# Shaping a nanobody against antitoxin ParD

Our target is the antitoxin ParD, from Pseudomonas: MVDRVSYDVDDMRQQLSERLDQAVQAVQSRQSSGQDIPEAMHERLIRIRSMQATLEQGLDISPEMESFLAWEKQHGLVE

Our starting nanobody, numbered sequentially rather than by an antibody scheme: DVQLVESGGGLVQPGGSLRLSCAASGFTSSIFNMGWFRQAPGKEREFIGSIELEFDLLFYAVSEKGRFTISRDNSKNTLYLQMNSLRPEDTAVYYCAAPTAGGIRRGYDYWGQGTLVTVSS

Here is the predicted structure of the unmutated complex.
Amino acid sequence: MVDRVSYDVDDMRQQLSERLDQAVQAVQSRQSSGQDIPEAMHERLIRIRSMQATLEQGLDISPEMESFLAWEKQHGLVE
Amino acid sequence: DVQLVESGGGLVQPGGSLRLSCAASGFTSSIFNMGWFRQAPGKEREFIGSIELEFDLLFYAVSEKGRFTISRDNSKNTLYLQMNSLRPEDTAVYYCAAPTAGGIRRGYDYWGQGTLVTVSS
């Protein structure tokens, strides 16, 4: 039983997939124009992929997702 | 569990080249990123670069200036670090690493034993 915000597994999977696509495109765009990749963008990909893998193990990622969303905003990676 | 084993280190003269290898075994289907780090005597461990394995995205530390190249061989679950134009300050133990699944962990959780590279005239 959970008193906290919880996410539907299919919804979380979809959100992570969309974020992964966006993160990959951002990296590819910078690399194609010869720009350096900021450390935060590298870390973002690791965190998204780690959450995807954790979710596929059948584990709850809700606390990790909340922490990640706040971290993303703090680093200006989303609006 | 994933196991990582580095090889290819050794003694090389300044200006020389080495290619390091990292062999991954165990539950390698869960690996989504592999990275190279180094630690010189008396210094903090330093990120060199990494590869994101689904999209083959390469990342290099800002301080790295094109002397090092990361590549892989999917058929052998092997990551490579090609090091060219080596300098004495590149002397370090070089480590291969991978992040884990199974929870929020910042950075890399699986580490190899390291391979020593010594650059000396």
């Amino acid at each position: 039983m959970v008193d906290r915000v919880s996410y539907d597994v299919d919804d979380m999977r979809q959100q992570l997939s969309e974020r992964l696509d966006q993160a990959v495109q951002a990296v590819q765009s910078r690399q194609s124009s010869g720009q350096d990749i900021p450390e935060a963008m590298h870390e973002r990909l690791i965190r998204i992929r780690s959450m995807q893998a954790t979710l596929e193990q059948g584990l709850d990622i809700s606390p990790e997702m909340e922490s990640f969303l706040a971290w993303e905003k703090q680093h200006g990676l989303v609006e | 569990d994933v196991q990582l084993v580095e090889s290819g280190g050794g003694l090389v003269q300044p200006g020389g080249s080495l290619r390091l290898s990292c062999a991954a075994s165990g539950f390698t289907s869960s690996i989504f990123n592999m990275g190279w780090f180094r630690q010189a005597p008396g210094k903090e461990r330093e990120f060199i670069g990494s590869i994101e394995l689904e999209f083959d995205l390469l990342f290099y530390a800002v301080s790295e200036k094109g002397r090092f190249t990361i590549s892989r061989d999917n058929s052998k679950n092997t990551l490579y670090l090609q090091m060219n134009s080596l300098r004495p300050e590149d002397t370090a133990v070089y480590y291969c690493a991978a992040p884990t699944a199974g929870g929020i962990r910042r950075g890399y959780d699986y580490w190899g034993q390291g391979t020593l590279v010594t650059v000396s005239s």

Every structure we discuss is a computed model, and every binding outcome is a prediction rather than a measurement.

## The CDR loops along ParD's helices

We begin with Leu58→Val, Ala101→Gly and Gly103→Asn, which together weaken predicted affinity. In the baseline, our best design so far, the backbones of CDR2 Leu58 and CDR3 Gly103 hydrogen-bond to target Gln31 and Ser50 respectively, while binder Ala101 rests against target Ala53. The replacements only graze ParD, so we keep the starting design.

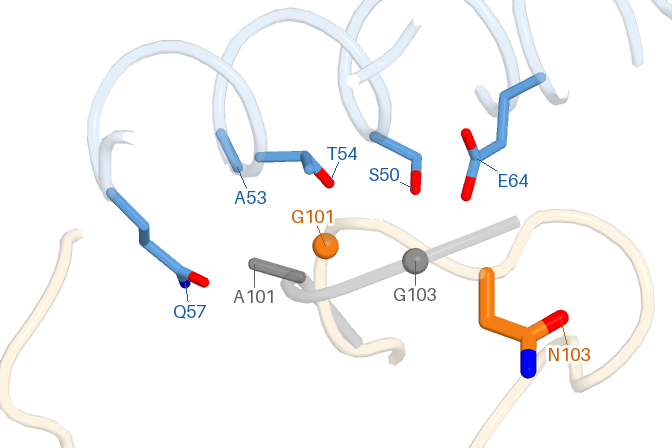
Ala101→Gly and Gly103→Asn near target Ser50, Ala53 and Thr54, with old side chains gray, new ones orange and target residues blue. The close-ups each come from a single predicted structure, whose polar contacts are dashed; the description keeps to bonds found in a majority of the models.

Now take Glu52→Asp, Phe55→Trp and Leu57→Asn, whose modelled binding is far weaker than the baseline's. The mutant cannot be placed reliably on ParD. In the baseline's CDR2, Glu52 forms a salt bridge with target Arg49, while Phe55 and Leu57 cover a hydrophobic patch around target Val24. A shorter acid and a polar residue at 57 may suit those partners poorly.

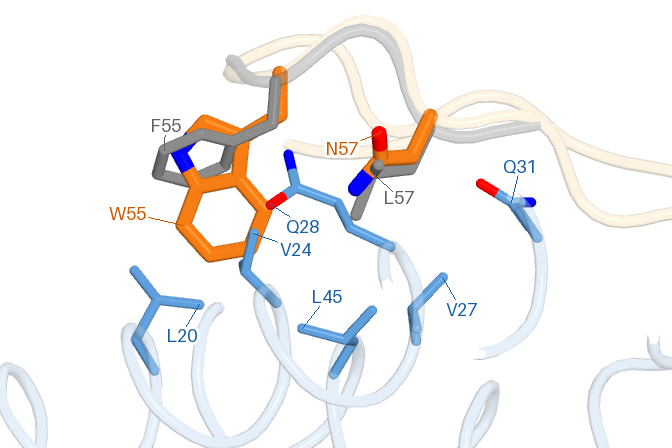
Phe55→Trp and Leu57→Asn laid onto the baseline's pose, beside target Leu20, Val24, Val27 and Gln28.

Gly102→Leu, Ile104→Val and Tyr108→Thr in CDR3 are expected to lower affinity. Binder Leu102 reaches target Thr54 and Leu59 but gives up glycine's backbone hydrogen bond. The smaller Val104 and Thr108 let go of target Glu64 and Ile46, and binder Thr100 loses its bond to target Ser50. The new packing apparently cannot repay those losses.

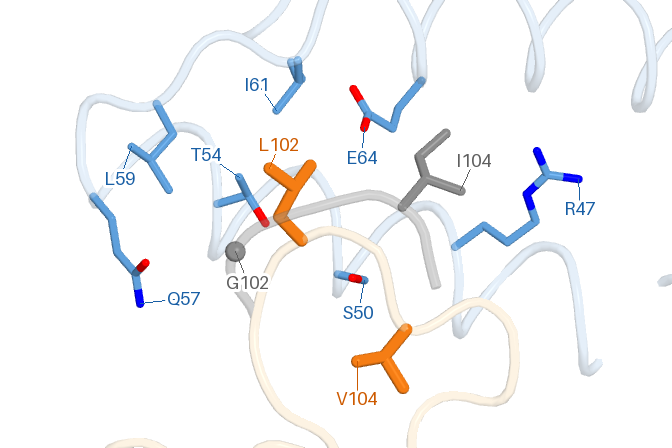
Gly102→Leu and Ile104→Val among target Ser50, Thr54, Leu59 and Glu64.

The computed outcome of Phe32→Gln, Asn33→Val, Ser50→Asn and Pro99→Phe is a greatly destabilized complex, with no dependable binding geometry. In the baseline, CDR1 Phe32 and CDR3 Pro99 both lean on target Ile46, and the binder's own Ser50 hydrogen-bonds to target His42. Reshaping all three loops here at once may spoil the fit.

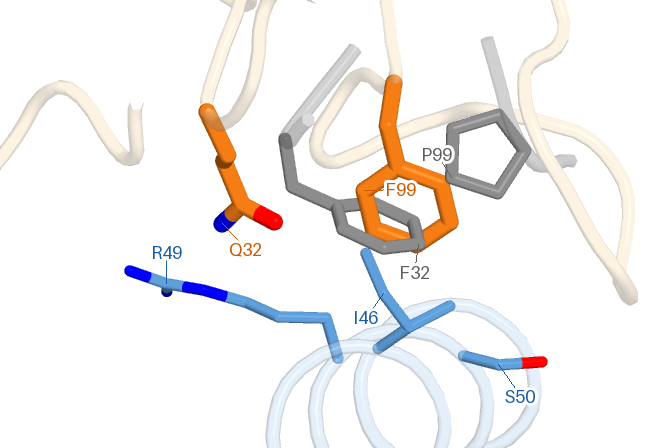
Phe32→Gln and Pro99→Phe beside target Ile46, Arg49 and Ser50.

A note on Phe55→Val, Leu58→Asn, Ala101→Trp and Gly102→Leu: they sharply weaken predicted affinity, and the model finds no convincing placement. Binder Ala101 normally lies against target Ala53, where tryptophan may be too bulky, but we cannot separate that from the other mutations.

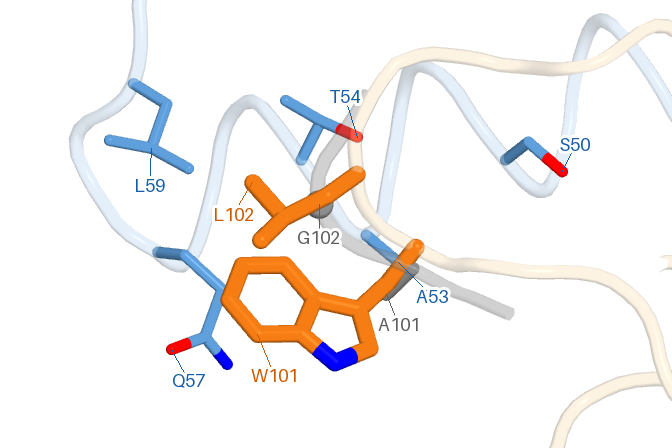
Ala101→Trp and Gly102→Leu near target Ala53, Thr54 and Gln57.

For the mutant with Phe32→Val, Asn33→Leu, Leu58→Ile and Gly102→Glu, computed binding is far weaker than the baseline's, and its position on ParD is uncertain. The ring of binder Phe32 spans target Ile46, Arg49 and Ser50, a surface valine probably cannot cover. The starting design remains our baseline.

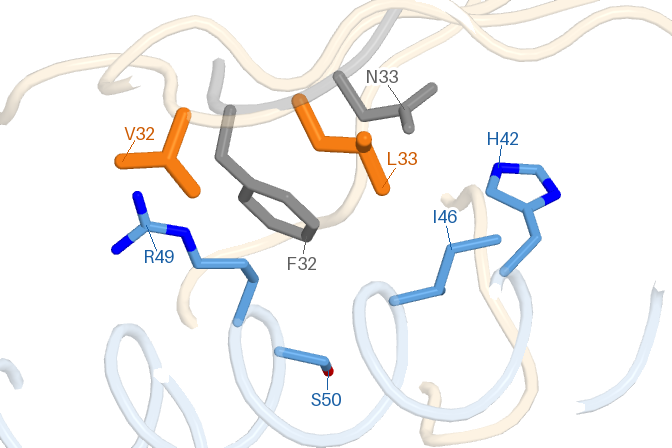
Phe32→Val and Asn33→Leu facing target His42, Ile46, Arg49 and Ser50.

## CDR3 and the surface around target Arg47 and Ser50

Gly103→Asn, Ile104→Thr and Arg106→Gly in the binder are expected to raise affinity. Binder Arg106 sits near target Arg47, so removing its positive charge plausibly relieves repulsion. Thr104 gains a backbone hydrogen bond to that target arginine, Asn103 keeps the bond to target Ser50, and binder Tyr108 now bonds to target His42. No single mutation can claim the gain, and we carry all three forward.

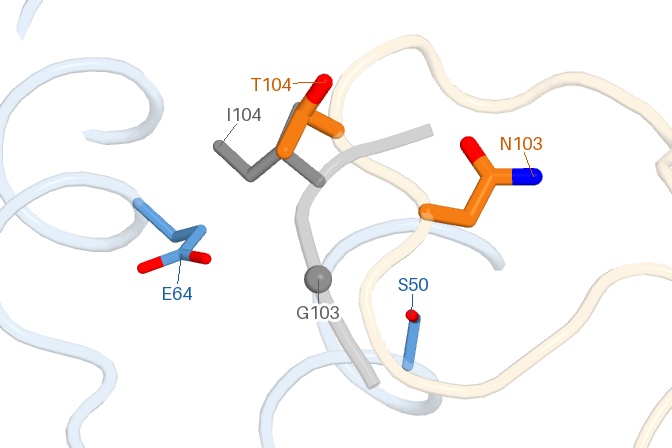
Gly103→Asn and Ile104→Thr near target Ser50 and Glu64, with the old binder laid onto the new pose.

The predicted effect of Asn33→Val, Pro99→Met, Gly102→Gln and Asn103→Ser is to destabilize the complex. The binder shifts, and the backbone at 102 and 103 trades its bonds with target Ser50 and Thr54 for bonds with Gln57. Binder Phe32 and Phe55 both lose some packing, which may be the price of that shift.

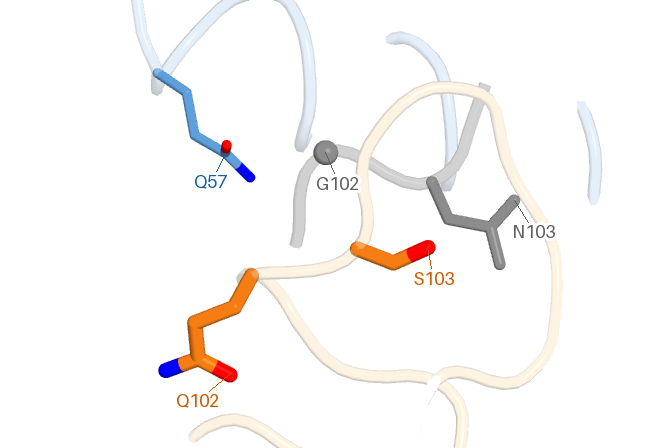
Asn103→Ser and Gly102→Gln beside target Gln57, with the old binder laid onto the new pose.

## The pocket beside target His42 and the CDR3 tip

As for Phe59→Leu, Ala101→Leu and Tyr108→Asp, they greatly weaken modelled affinity and leave no trustworthy arrangement. In the baseline, CDR2 Phe59 nestles among target Val27, Ile37, His42 and Leu45, while binder Tyr108 covers target His42 and Ile46. Losing both rings probably leaves this largely nonpolar surface poorly matched.

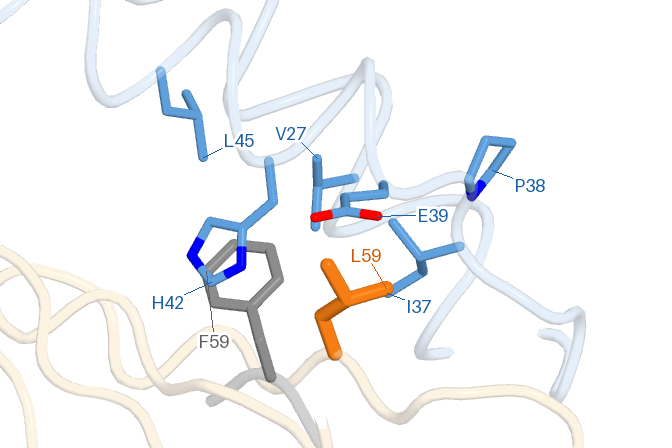
Phe59→Leu amid target Val27, Ile37, His42 and Leu45.

Next comes the mutant with Glu54→Met, Phe59→His and Gly102→Ala, and its predicted binding falls far below the baseline's. With no reliable complex to inspect, we reason from chemistry. Methionine cannot keep binder Glu54's salt bridge to target Arg49, and histidine offers the hydrophobic pocket a smaller, more polar ring.

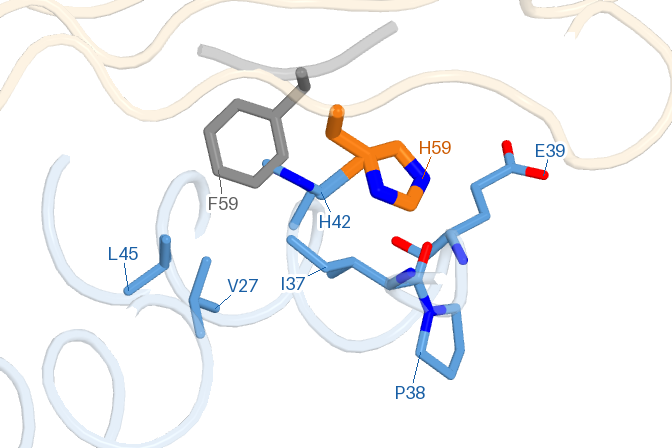
Phe59→His surrounded by target Val27, Ile37, His42 and Leu45.

Ala101→Pro, Gly102→Ser and Thr104→Ile are expected to reduce affinity. Binder Pro101 gains a backbone bond to target Thr54, and Ile104 spreads over target Thr54, Ile61 and Glu64. Yet binder residues 100, 102 and 103 lose their backbone bonds to target Ser50. Again, added packing seems not to compensate for a disturbed loop backbone.

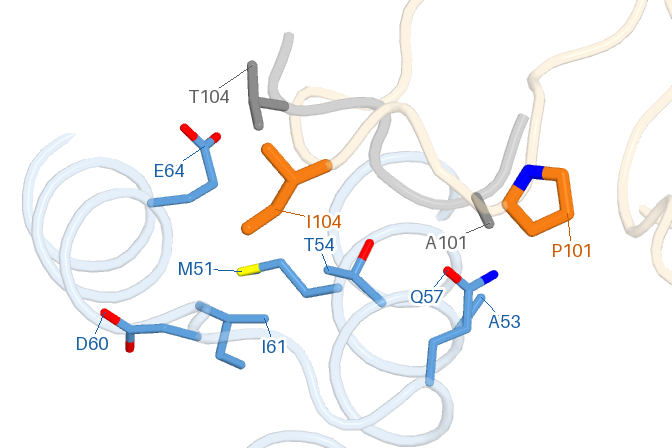
Thr104→Ile and Ala101→Pro near target Thr54, Ile61 and Glu64, with the old binder laid onto the new pose.

The modelled outcome of Ser50→His, Phe59→Asp, Thr104→Lys and Gly106→Val is a severely destabilized complex with no settled orientation. Aspartate at 59 would bury a charge in the hydrophobic pocket, and histidine could crowd the spot where binder Ser50 bonds to target His42. Lys104 may also bring back repulsion near target Arg47.

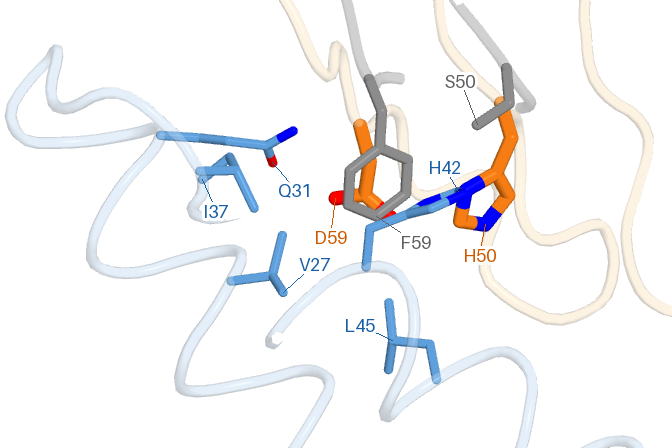
Binder Phe59→Asp and Ser50→His beside target Val27, Ile37, His42 and Leu45.

Note Leu53→Ile and Pro99→Ile: the pair improves predicted affinity. CDR2 position 53 makes no lasting contact before or after, and CDR3 position 99 meets target Ile46 either way. Elsewhere, binder Asn33, Gly102 and Thr104 gain hydrogen bonds to target His42, Gln57 and Ser50 respectively, though CDR1 loses some packing. Perhaps replacing the rigid proline lets CDR3 settle differently, but neither mutation is tested alone. Both enter the baseline.

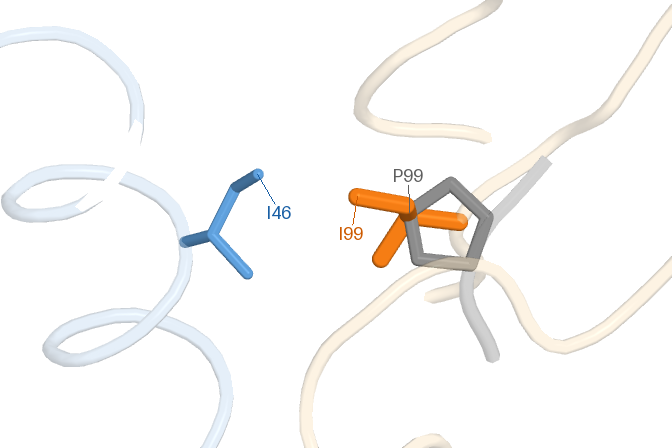
Pro99→Ile against target Ile46, with the old binder laid onto the new pose.

Consider the mutant with Leu58→Tyr, Phe59→His, Ile99→Trp and Gly102→Asn, whose computed binding is far weaker than this new baseline's. No credible docking emerges. Histidine again replaces the phenylalanine facing target Val27 and Leu45, and tryptophan may overfill the space beside target Ile46.

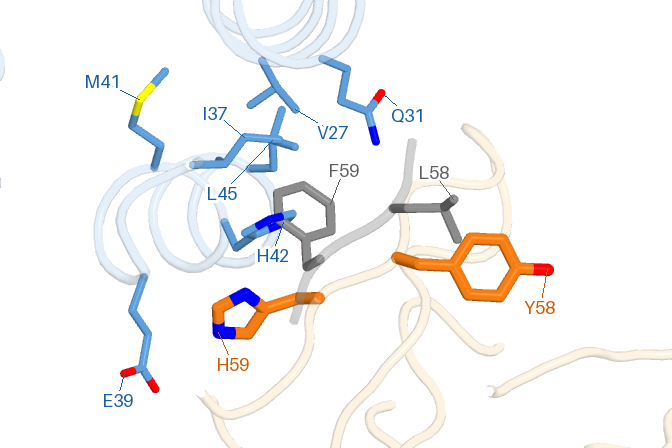
Phe59→His and Leu58→Tyr near target Val27, Gln31, Ile37 and His42.

## CDR1, CDR2 and the face from target Val24 to Arg49

Asn33→Leu, Phe55→Asn, Ala101→Asn and Gly102→Asn are expected to raise affinity. Binder Leu33 exchanges a hydrogen bond for nonpolar contact with target His42 and Ile46. Position 101, which only brushed target Ala53, now holds target Arg49 through backbone and side-chain hydrogen bonds.

Those gains seem to outweigh several losses. Binder Glu52 and Glu54 give up their salt bridges to that arginine, Asn55 keeps target Val24 but not Leu20, and Asn102 lacks the bond to target Gln57. We carry all four forward. Leu33 and Asn102 also appear in mutants that fare badly, so a group's result is no verdict on each member.

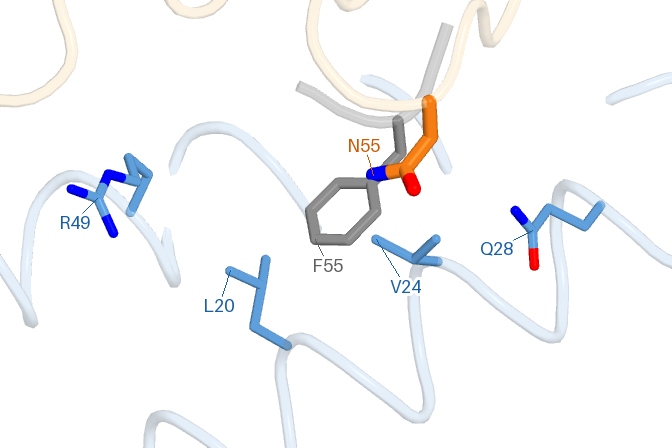
Phe55→Asn near target Leu20, Val24, Gln28 and Arg49.

The predicted result of Phe59→Val and Arg105→Met is a much less stable complex. Binder Val59 still touches target Ile37 and His42 but no longer reaches Val27, Met41 or Leu45. CDR3 position 105 merely skims target Ser50 with either side chain, so the underfilled pocket is the likelier cause.

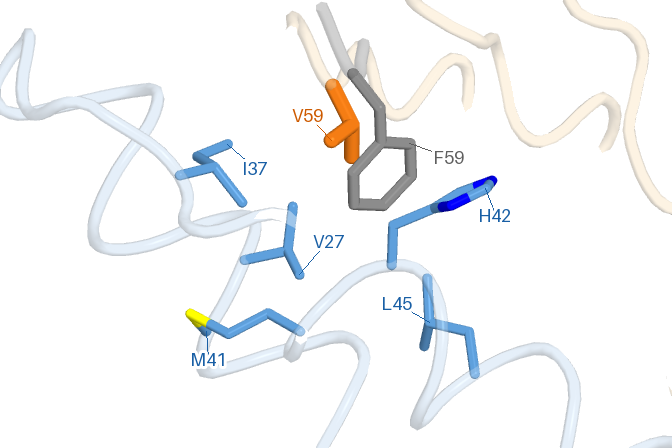
Phe59→Val among target Val27, Ile37, Met41, His42 and Leu45.

Turning to Asn55→Phe, Leu58→Lys and Asn102→Ser, we find that they weaken predicted affinity. Binder Phe55 still meets target Val24, Lys58 keeps the backbone bond to target Gln31, and Ser102 adds one to target Gln57. These local contacts don't explain the drop. It may arise farther away, where binder Leu33 and Tyr108 lose their hold on target His42.

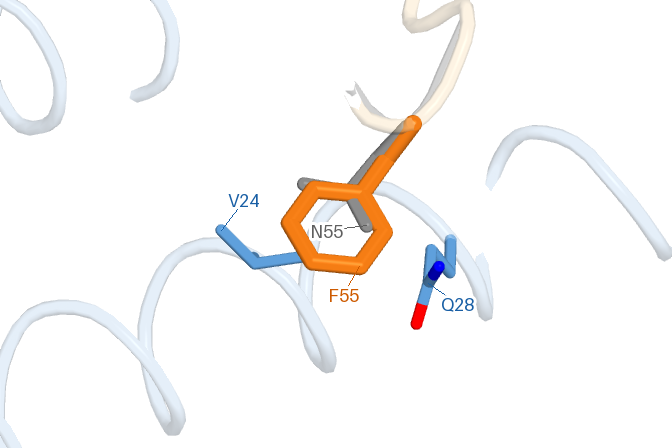
Asn55→Phe beside target Val24 and Gln28.

## The whole interface

Our best design combines Asn33→Leu, Leu53→Ile, Phe55→Asn, Pro99→Ile, Ala101→Asn, Gly102→Asn, Gly103→Asn, Ile104→Thr and Arg106→Gly. It is predicted to bind far better than the start, and its interface is modelled with confidence.

Here is its sequence: DVQLVESGGGLVQPGGSLRLSCAASGFTSSIFLMGWFRQAPGKEREFIGSIEIENDLLFYAVSEKGRFTISRDNSKNTLYLQMNSLRPEDTAVYYCAAITNNNTRGGYDYWGQGTLVTVSS

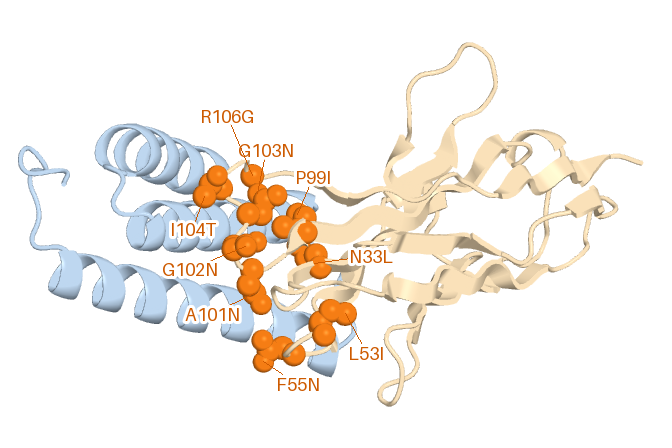
The final complex, with ParD pale blue, the binder pale orange and side chains that differ from the start as orange spheres.

So what does ParD want? The predictions most consistently favor phenylalanine at binder position 59, filling the pocket of target Val27, Ile37, Met41, His42 and Leu45. Every mutant that replaces it fares far worse, although each carries other mutations too.

Around that pocket, they favor covering target His42 and Ile46 with nonpolar side chains, here binder Leu33, Ile99 and framework Phe47, while binder Ser50 and Tyr108 hydrogen-bond to the histidine. Binder Phe32 lays a ring against target Leu45 and Arg49, and Leu57 covers target Val24 and Val27.

Among polar contacts, the favored design pairs a neutral amide, binder Asn101, with target Arg49, and framework Lys65 with target Asp36. Its backbone bonds run from CDR2 to target Gln31 and from Thr104 to target Ser50.

The predictions argue against a smaller, polar or charged residue at binder position 59. More tentatively, they discourage removing the rings at 32 and 108, placing positive charge near target Arg47, and buying extra packing at the cost of CDR3's backbone hydrogen bonds.